# Nanobody variants against a thioesterase superfamily protein

A methionine on a β-strand, flanked by a helix, lies at the heart of this site on a thioesterase superfamily protein from Alphaproteobacteria. The binder is a nanobody (VHH). All structures and binding effects here are computed predictions, untested by experiment.

Target sequence: MELHASPEGEVRFFELVIPSLTNHYGTLYGANALHLMGKAAFVCAARYARCPVVMAKADSIEFHKPFRLGEIADIRARVVFRGRSSMTVLVEVEAEDPDAGVSDMALSGRFMMVAVNADGVPTPIPNQAKPEEVTT

Starting nanobody: EVQLVESGGGLVQAGGSLRLSCAASGFTVSGENMGWYRQAPGKQRVVVASIYDLDWTYYPDSVKGRFTISRDNAKNTVYLQMNSLKPEDTAVYYCAKIEVVGDDFIYHWGQGTQVTVSS

In silico complex, binder last:
């Protein structure tokens, strides 16, 4: 998985859909897809907050189309809203057919990430460069 | 009504293991934020394991690698597997449902179960 950071703090991963990630129909198993999205949300929030984070809620998960074996998951995550201790991370995943070079939106989701201290208690997000609210 | 009943505490020698159980009623543990906390005499109640949406977990460094939180949705139960126990792990252990309200956590606590680790 290769991470790309954008000027706006977006993180980006690419994942090849291989047999170990697929169900017996040859499509990406939904639980594996959610874990990839969650990982992207975690990385995005951890880098945004520069402190430990937890995933308080995965919400608005939409499956637009299945991923097929051999497709590339193009995973993008960015903070779209921040509270005092919380961040909403939007994760969008496109399915790329590498042979045709065509990509379509396949998955999206919103992840509420909360910055926590060593005791697991919500803590104000420390100093950060990006202000917040983009969409609702 | 949210109810949490812990069990499985007791006396164990250092280096030993225990598994705590938290039977939940009044809600379904799947998809809920749940945690195990402990309180030694005269100290604050502190987290030792929590499990969040999509079963992502958090452990403080003091127990990481030794404790494992899990849930069994069919039994509506949350577990804490504690291995390589140390006398410092002696405390009352509480199960909690963690409700996120705004930027903070609100906890619904169980009654607690005593764990005593002898050297």
């Amino acid at each position: 998985m290769e991470l790309h950071a954008s000027p706006e703090g977006e993180v980006r991963f690419f994942e090849l859909v291989i047999p170990s990630l697929t169900n017996h129909y040859g499509t990406l198993y939904g639980a594996n897809a959610l874990h990839l999205m969650g990982k992207a949300a975690f990385v995005c929030a951890a880098r945004y907050a520069r402190c430990p984070v937890v995933m308080a809620k995965a919400d608005s998960i939409e499956f637009h189309k299945p991923f097929r074996l051999g497709e590339i998951a193009d995973i993008r995550a960015r903070v779209v809203f921040r509270g005092r201790s919380s961040m909403t991370v939007l994760v969008e995943v496109e399915a790329e057919d590498p042979d045709a070079g065509v990509s379509d939106m396949a998955l999206s989701g919103r992840f509420m990430m909360v910055a926590v201290n060593a005791d697991g208690v919500p803590t104000p997000i420390p100093n950060q460069a990006k202000p917040e609210e983009v969409t609702t | 009504e949210v109810q949490l009943v812990e069990s499985g505490g007791g006396l164990v020698q250092a280096g030993g293991s225990l598994r705590l159980s938290c039977a939940a009623s009044g809600f379904t543990v799947s998809g809920e934020n749940m945690g195990w906390y402990r309180q030694a005499p005269g100290k604050q109640r502190v987290v030792v394991a929590s499990i969040y949406d999509l079963d992502w977990t958090y452990y403080p460094d003091s127990v990481k690698g030794r404790f494992t939180i899990s849930r069994d949705n069919a039994k509506n139960t949350v577990y804490l597997q504690m291995n390589s126990l140390k006398p410092e792990d002696t405390a009352v252990y509480y199960c909690a449902k963690i409700e996120v309200v705004g930027d903070d956590f609100i906890y619904h606590w169980g009654q607690g179960t005593q764990v005593t680790v002898s050297s």

Numbering runs sequentially along each chain and follows no antibody scheme. Each trial makes a change to the incumbent, the best nanobody so far.

## Trial 1: W56S

What happens when serine replaces this CDR2 tryptophan?

Result: The variant ranks far worse. W56 lies against the target's helix residues H35, G38, K39 and F42 and strand residue M55. With serine, no reliable binding arrangement emerges, probably because so small a side chain leaves that surface uncovered.

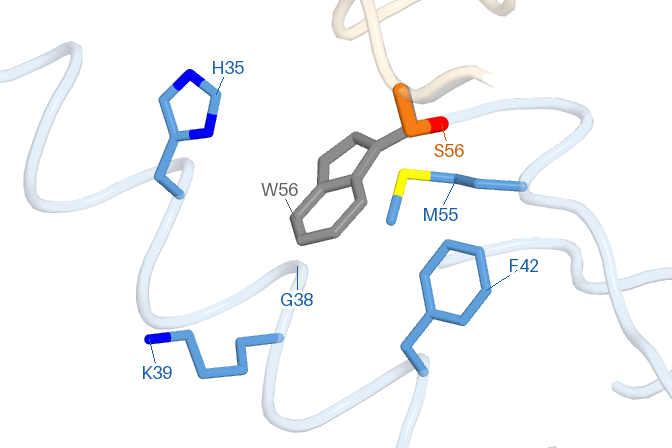
W56S is overlaid on the earlier pose, with the old side chain gray, the new one orange and target H35, G38, K39, F42 and M55 blue. The close-ups each come from a single predicted structure, whose polar contacts are dashed; the discussion ignores those that don't recur across predictions.

## Trial 2: V100I

How does an extra carbon fare in CDR3?

Result: V100I ranks worse. Valine touches target M112, whereas isoleucine meets target A56. Binder D103 gains a hydrogen bond to target S85 but leaves target G83, and binder W56 leaves target F42, suggesting that the added bulk shifts the fit.

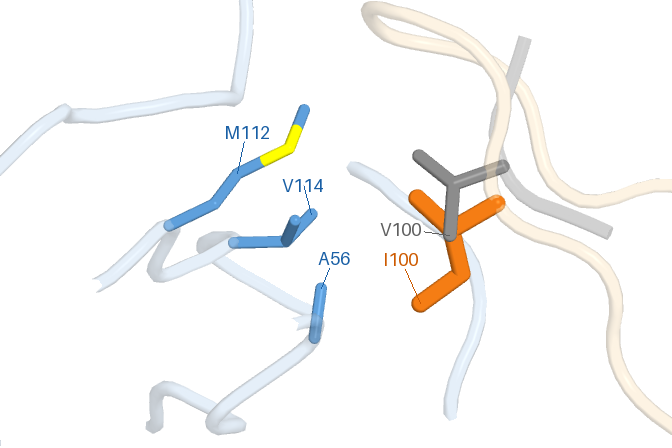
V100I appears with target A56, M112 and V114.

## Trial 3: W56F

What does phenylalanine do at position 56?

Result: It ranks better, and this variant becomes the incumbent. F56 keeps contact with target G38, K39 and M55, though not with H35 or F42 in this model. A smaller aromatic ring may settle more easily beside G38, which has no side chain.

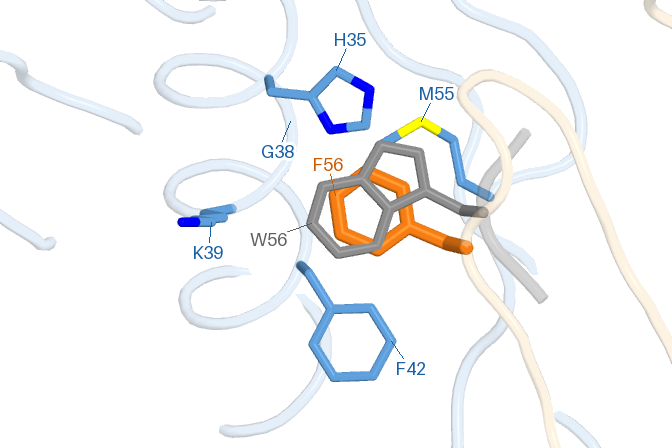
W56F appears with target H35, G38, K39, F42 and M55.

## Trial 4: D103G

What follows from removing this CDR3 side chain?

Result: D103G ranks far worse. Aspartate hydrogen-bonds to the backbone and hydroxyls of target loop residues S85 and S86, while glycine only grazes the area. Binder D53 also loses its backbone bond to target M55 and its contact with K57, so the loop may anchor the wider interface.

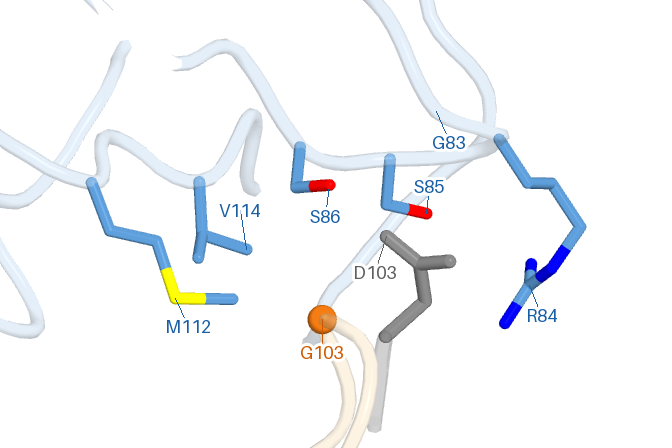
D103G is shown near target G83, R84, S85 and S86.

## Trial 5: F56A

How does alanine compare with the ring at position 56?

Result: The design ranks far worse. The model cannot place it with confidence, and a methyl group presumably cannot span target G38, K39 and M55 as phenylalanine does.

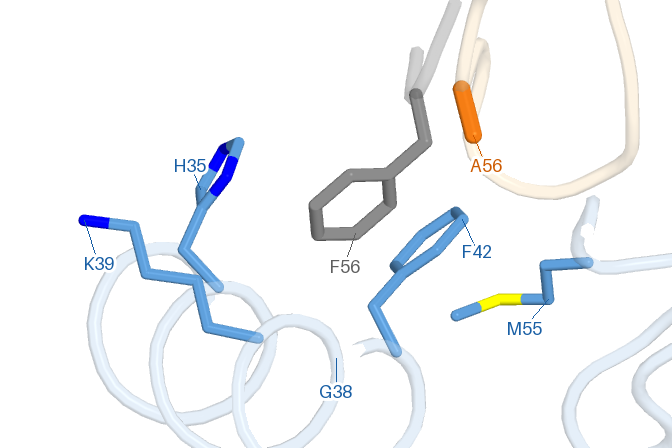
F56A appears with target H35, G38, K39, F42 and M55.

## Trial 6: Y58F

What if this CDR2 tyrosine loses its hydroxyl?

Result: Y58F ranks better and joins F56 in the incumbent. The ring gives up a hydrogen bond to the backbone of target A118, keeps target V54 and G120, and adds V116 and D119. Binder D53 also gains packing against target M55. Closer packing appears to outweigh the lost bond.

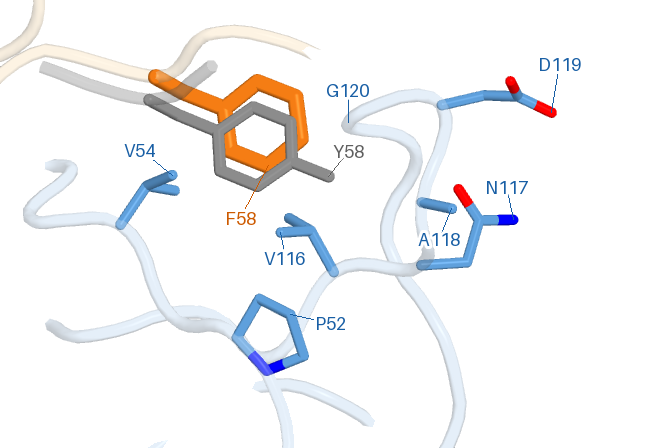
Y58F is shown among target V54, V116, A118, D119 and G120.

## Trial 7: F56T

Where does threonine at position 56 leave the design?

Result: It ranks far worse. The incumbent's ring now reaches target H35, G38, K39, F42 and M55, while the variant has no dependable placement. A short, polar side chain seems a poor match for this largely nonpolar contact.

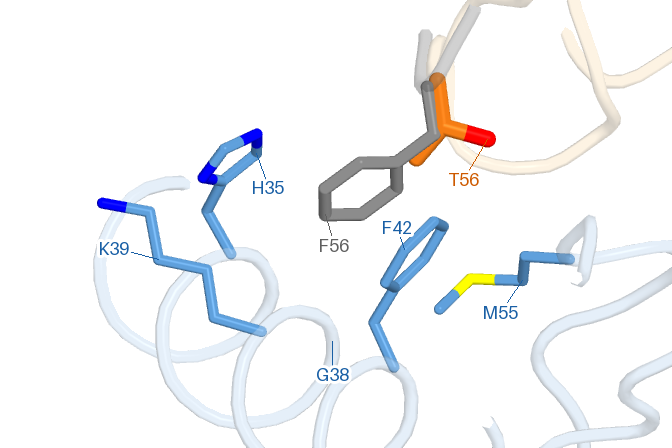
F56T is overlaid on the earlier pose beside target H35, G38, K39, F42 and M55.

## Trial 8: F56K

What about lysine, which is long and flexible?

Result: F56K ranks far worse. No trustworthy pose shows what replaces the ring's contacts with the target helix and M55, but a positive charge beside target K39 is plausibly unfavorable.

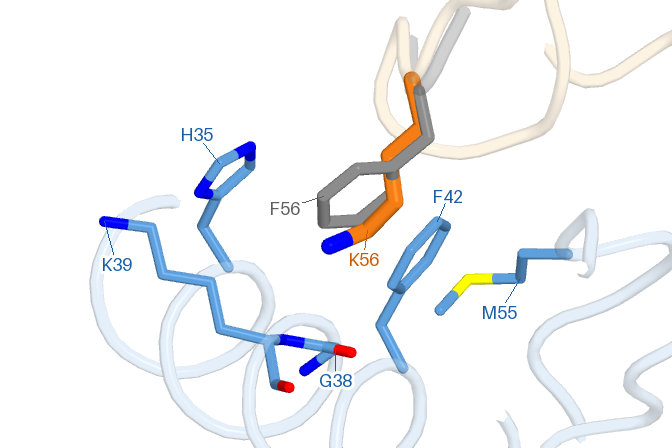
F56K is overlaid on the earlier pose beside target H35, G38, K39, F42 and M55.

## Trial 9: D53A

What comes of trimming this CDR2 aspartate to alanine?

Result: The variant ranks better and takes over as incumbent. A hydrogen bond to the backbone of target A58 disappears, but the backbone pairing with target M55 and the packing against M55 and K57 survive. Stripping water from the carboxylate may cost more than its bond repays.

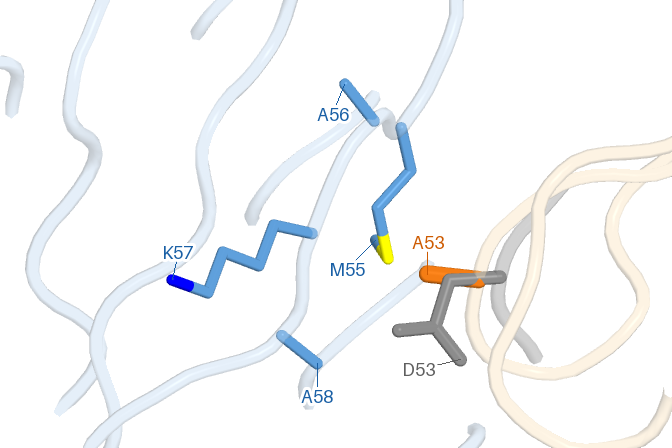
D53A lies alongside target M55, A56, K57 and A58.

## Trial 10: Y52H

How does histidine fare in place of this CDR2 tyrosine?

Result: Y52H ranks far worse. Tyrosine rests on target V54, whereas the variant's pose is uncertain. The smaller, more polar ring may cover that valine poorly.

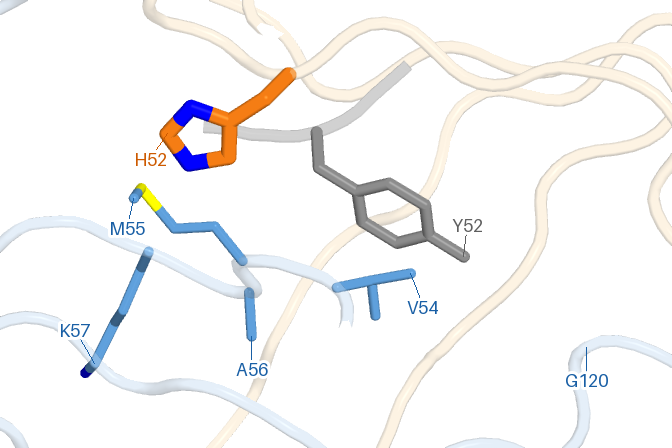
Y52H appears with target V54, M55, A56, K57 and G120.

## Trial 11: L54Y

What happens when this CDR2 leucine becomes tyrosine?

Result: The change ranks far worse. Tyrosine retains leucine's contacts with target L34, M55 and A58 and adds G38 and F111, while binder A53 loses target K57. The extra contacts may reflect crowding that displaces the neighboring residue.

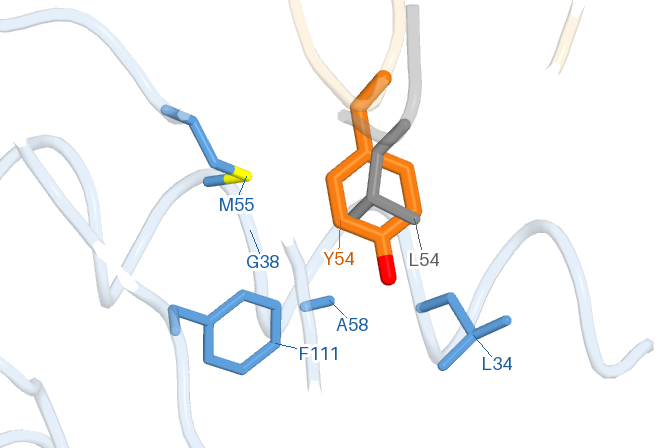
L54Y is shown among target L34, G38, M55, A58 and F111.

## Trial 12: Y52M

How does a flexible, nonpolar methionine serve at position 52?

Result: It ranks far worse. Methionine still meets target V54 and also reaches F42, but binder F58 loses target D119. Tyrosine's rigid shape may help position nearby residues in a way that hydrophobicity alone cannot.

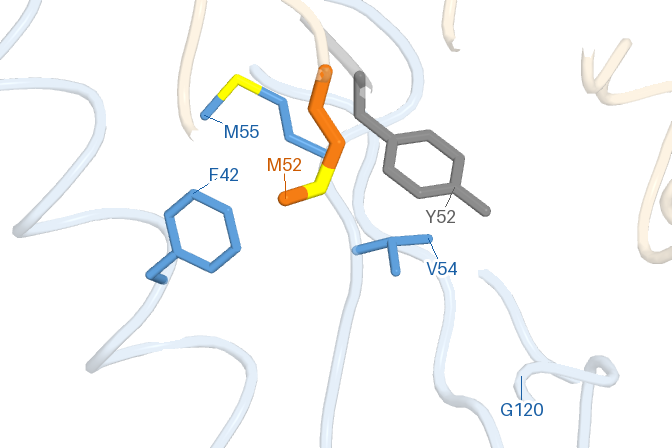
Y52M appears with target F42, V54, M55 and G120.

## Trial 13: D103E

What does lengthening the acid at position 103 do?

Result: D103E ranks about the same, so the incumbent keeps aspartate. Both acids hydrogen-bond to the backbone of target R84, S85 and S86 and to the serine hydroxyls. Glutamate loses the bond from its own backbone to R84, while binder F105 gains contact with target V54. The carboxylate seems to matter more than its reach.

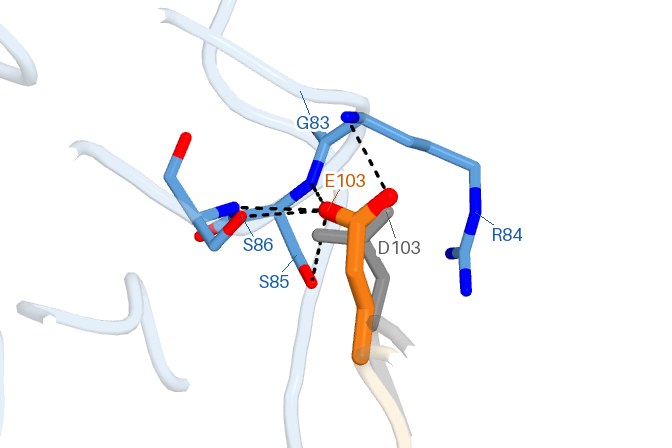
D103E is shown near target G83, R84, S85 and S86.

## Trial 14: Y52G

What if position 52 has no side chain?

Result: Glycine ranks far worse. It loses target V54 and merely brushes M55. Binder F58 parts from target D119 and G120, and the backbone of binder D103 loses its bond to target S85. Binder V47 and L54 newly touch target G120 and F111, respectively, suggesting that the interface shifts without the tyrosine.

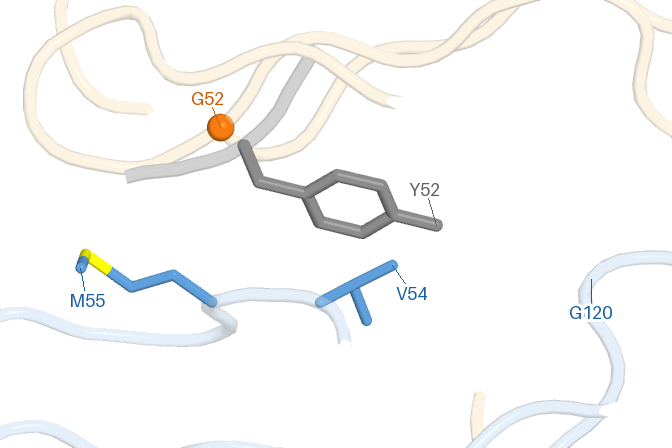
Y52G appears with target V54, M55 and G120.

## Trial 15: F58T

How does threonine compare with phenylalanine at position 58?

Result: F58T ranks far worse. The ring bridges target V54 and the loop bearing V116, D119 and G120. Threonine is probably too short to do so, and the model finds no convincing arrangement.

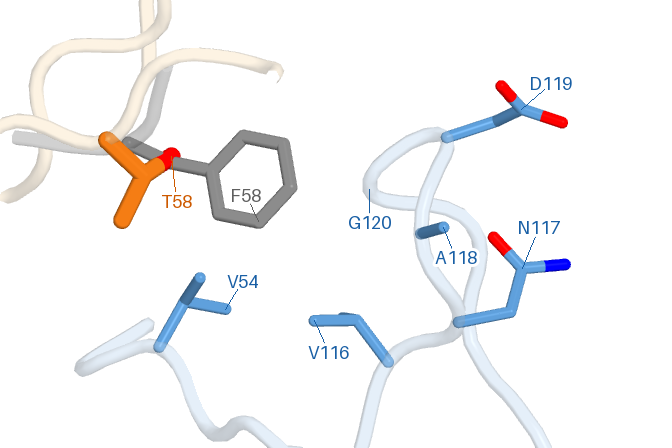
F58T is shown among target V54, V116, D119 and G120.

## Trial 16: F56V

What does a small, nonpolar valine do at position 56?

Result: The variant ranks worse. Phenylalanine contacts target G38, K39, F42 and M55, but valine keeps only F42, apparently lacking the reach to cover the rest.

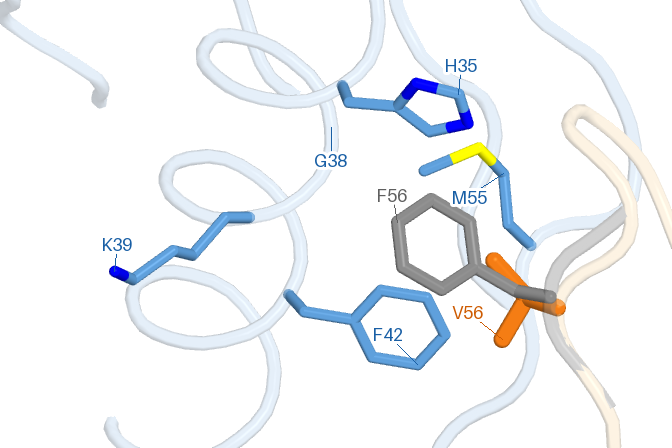
F56V appears with target H35, G38, K39, F42 and M55.

## Trial 17: F56I

How does isoleucine fare at the same position?

Result: Against the incumbent, it ranks far worse. It touches target F42 and M55 but loses G38 and K39, suggesting that a branched chain cannot mimic a flat ring. The contacts do not explain why it falls further than valine.

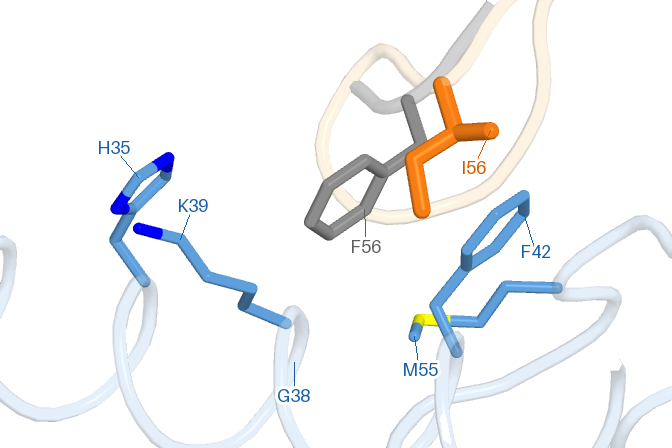
F56I appears with target H35, G38, K39, F42 and M55.

## W56F, Y58F and D53A together

The best design carries W56F, Y58F and D53A, and it ranks far better than the start, with a confidently predicted interface.

Final nanobody: EVQLVESGGGLVQAGGSLRLSCAASGFTVSGENMGWYRQAPGKQRVVVASIYALDFTFYPDSVKGRFTISRDNAKNTVYLQMNSLKPEDTAVYYCAKIEVVGDDFIYHWGQGTQVTVSS

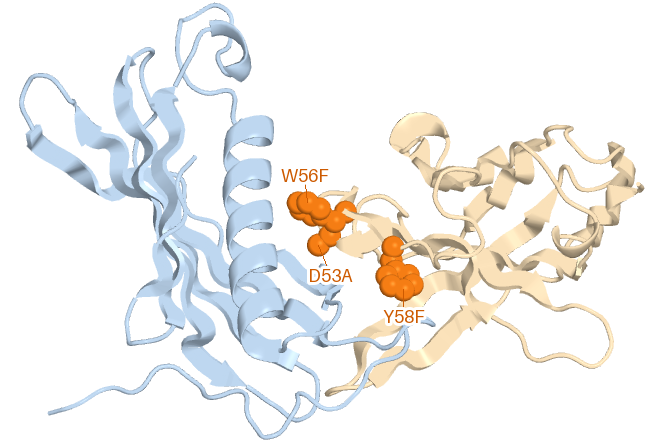
The final complex shows the target in pale blue and the binder in pale orange, with side chains that differ from the start as orange spheres.

## What this target wants from a binder

The predictions favor a largely nonpolar CDR2 fitted around target V54 and M55. In the binder, that means tyrosine at 52, a small alanine at 53 whose backbone pairs with the target strand, and leucine at 54. Phenylalanine is preferred at both 56, against the target helix, and 58, between the target's strand and loop.

In CDR3, they favor valine over isoleucine at 100 and a carboxylate, either aspartate or glutamate, at 103 to engage the target loop from R84 to S86. The final model also has binder D104 forming a salt bridge with target R84, binder F105 against target V114 and P122, and binder N33 bonded to the backbone of target A56, although no trial tests these positions.

The predictions argue against nonaromatic side chains at binder position 56, a short one at 58, replacing Y52, enlarging L54 to tyrosine or removing the acid at 103. Shape appears to count for more here than simply adding contacts or preserving every hydrogen bond.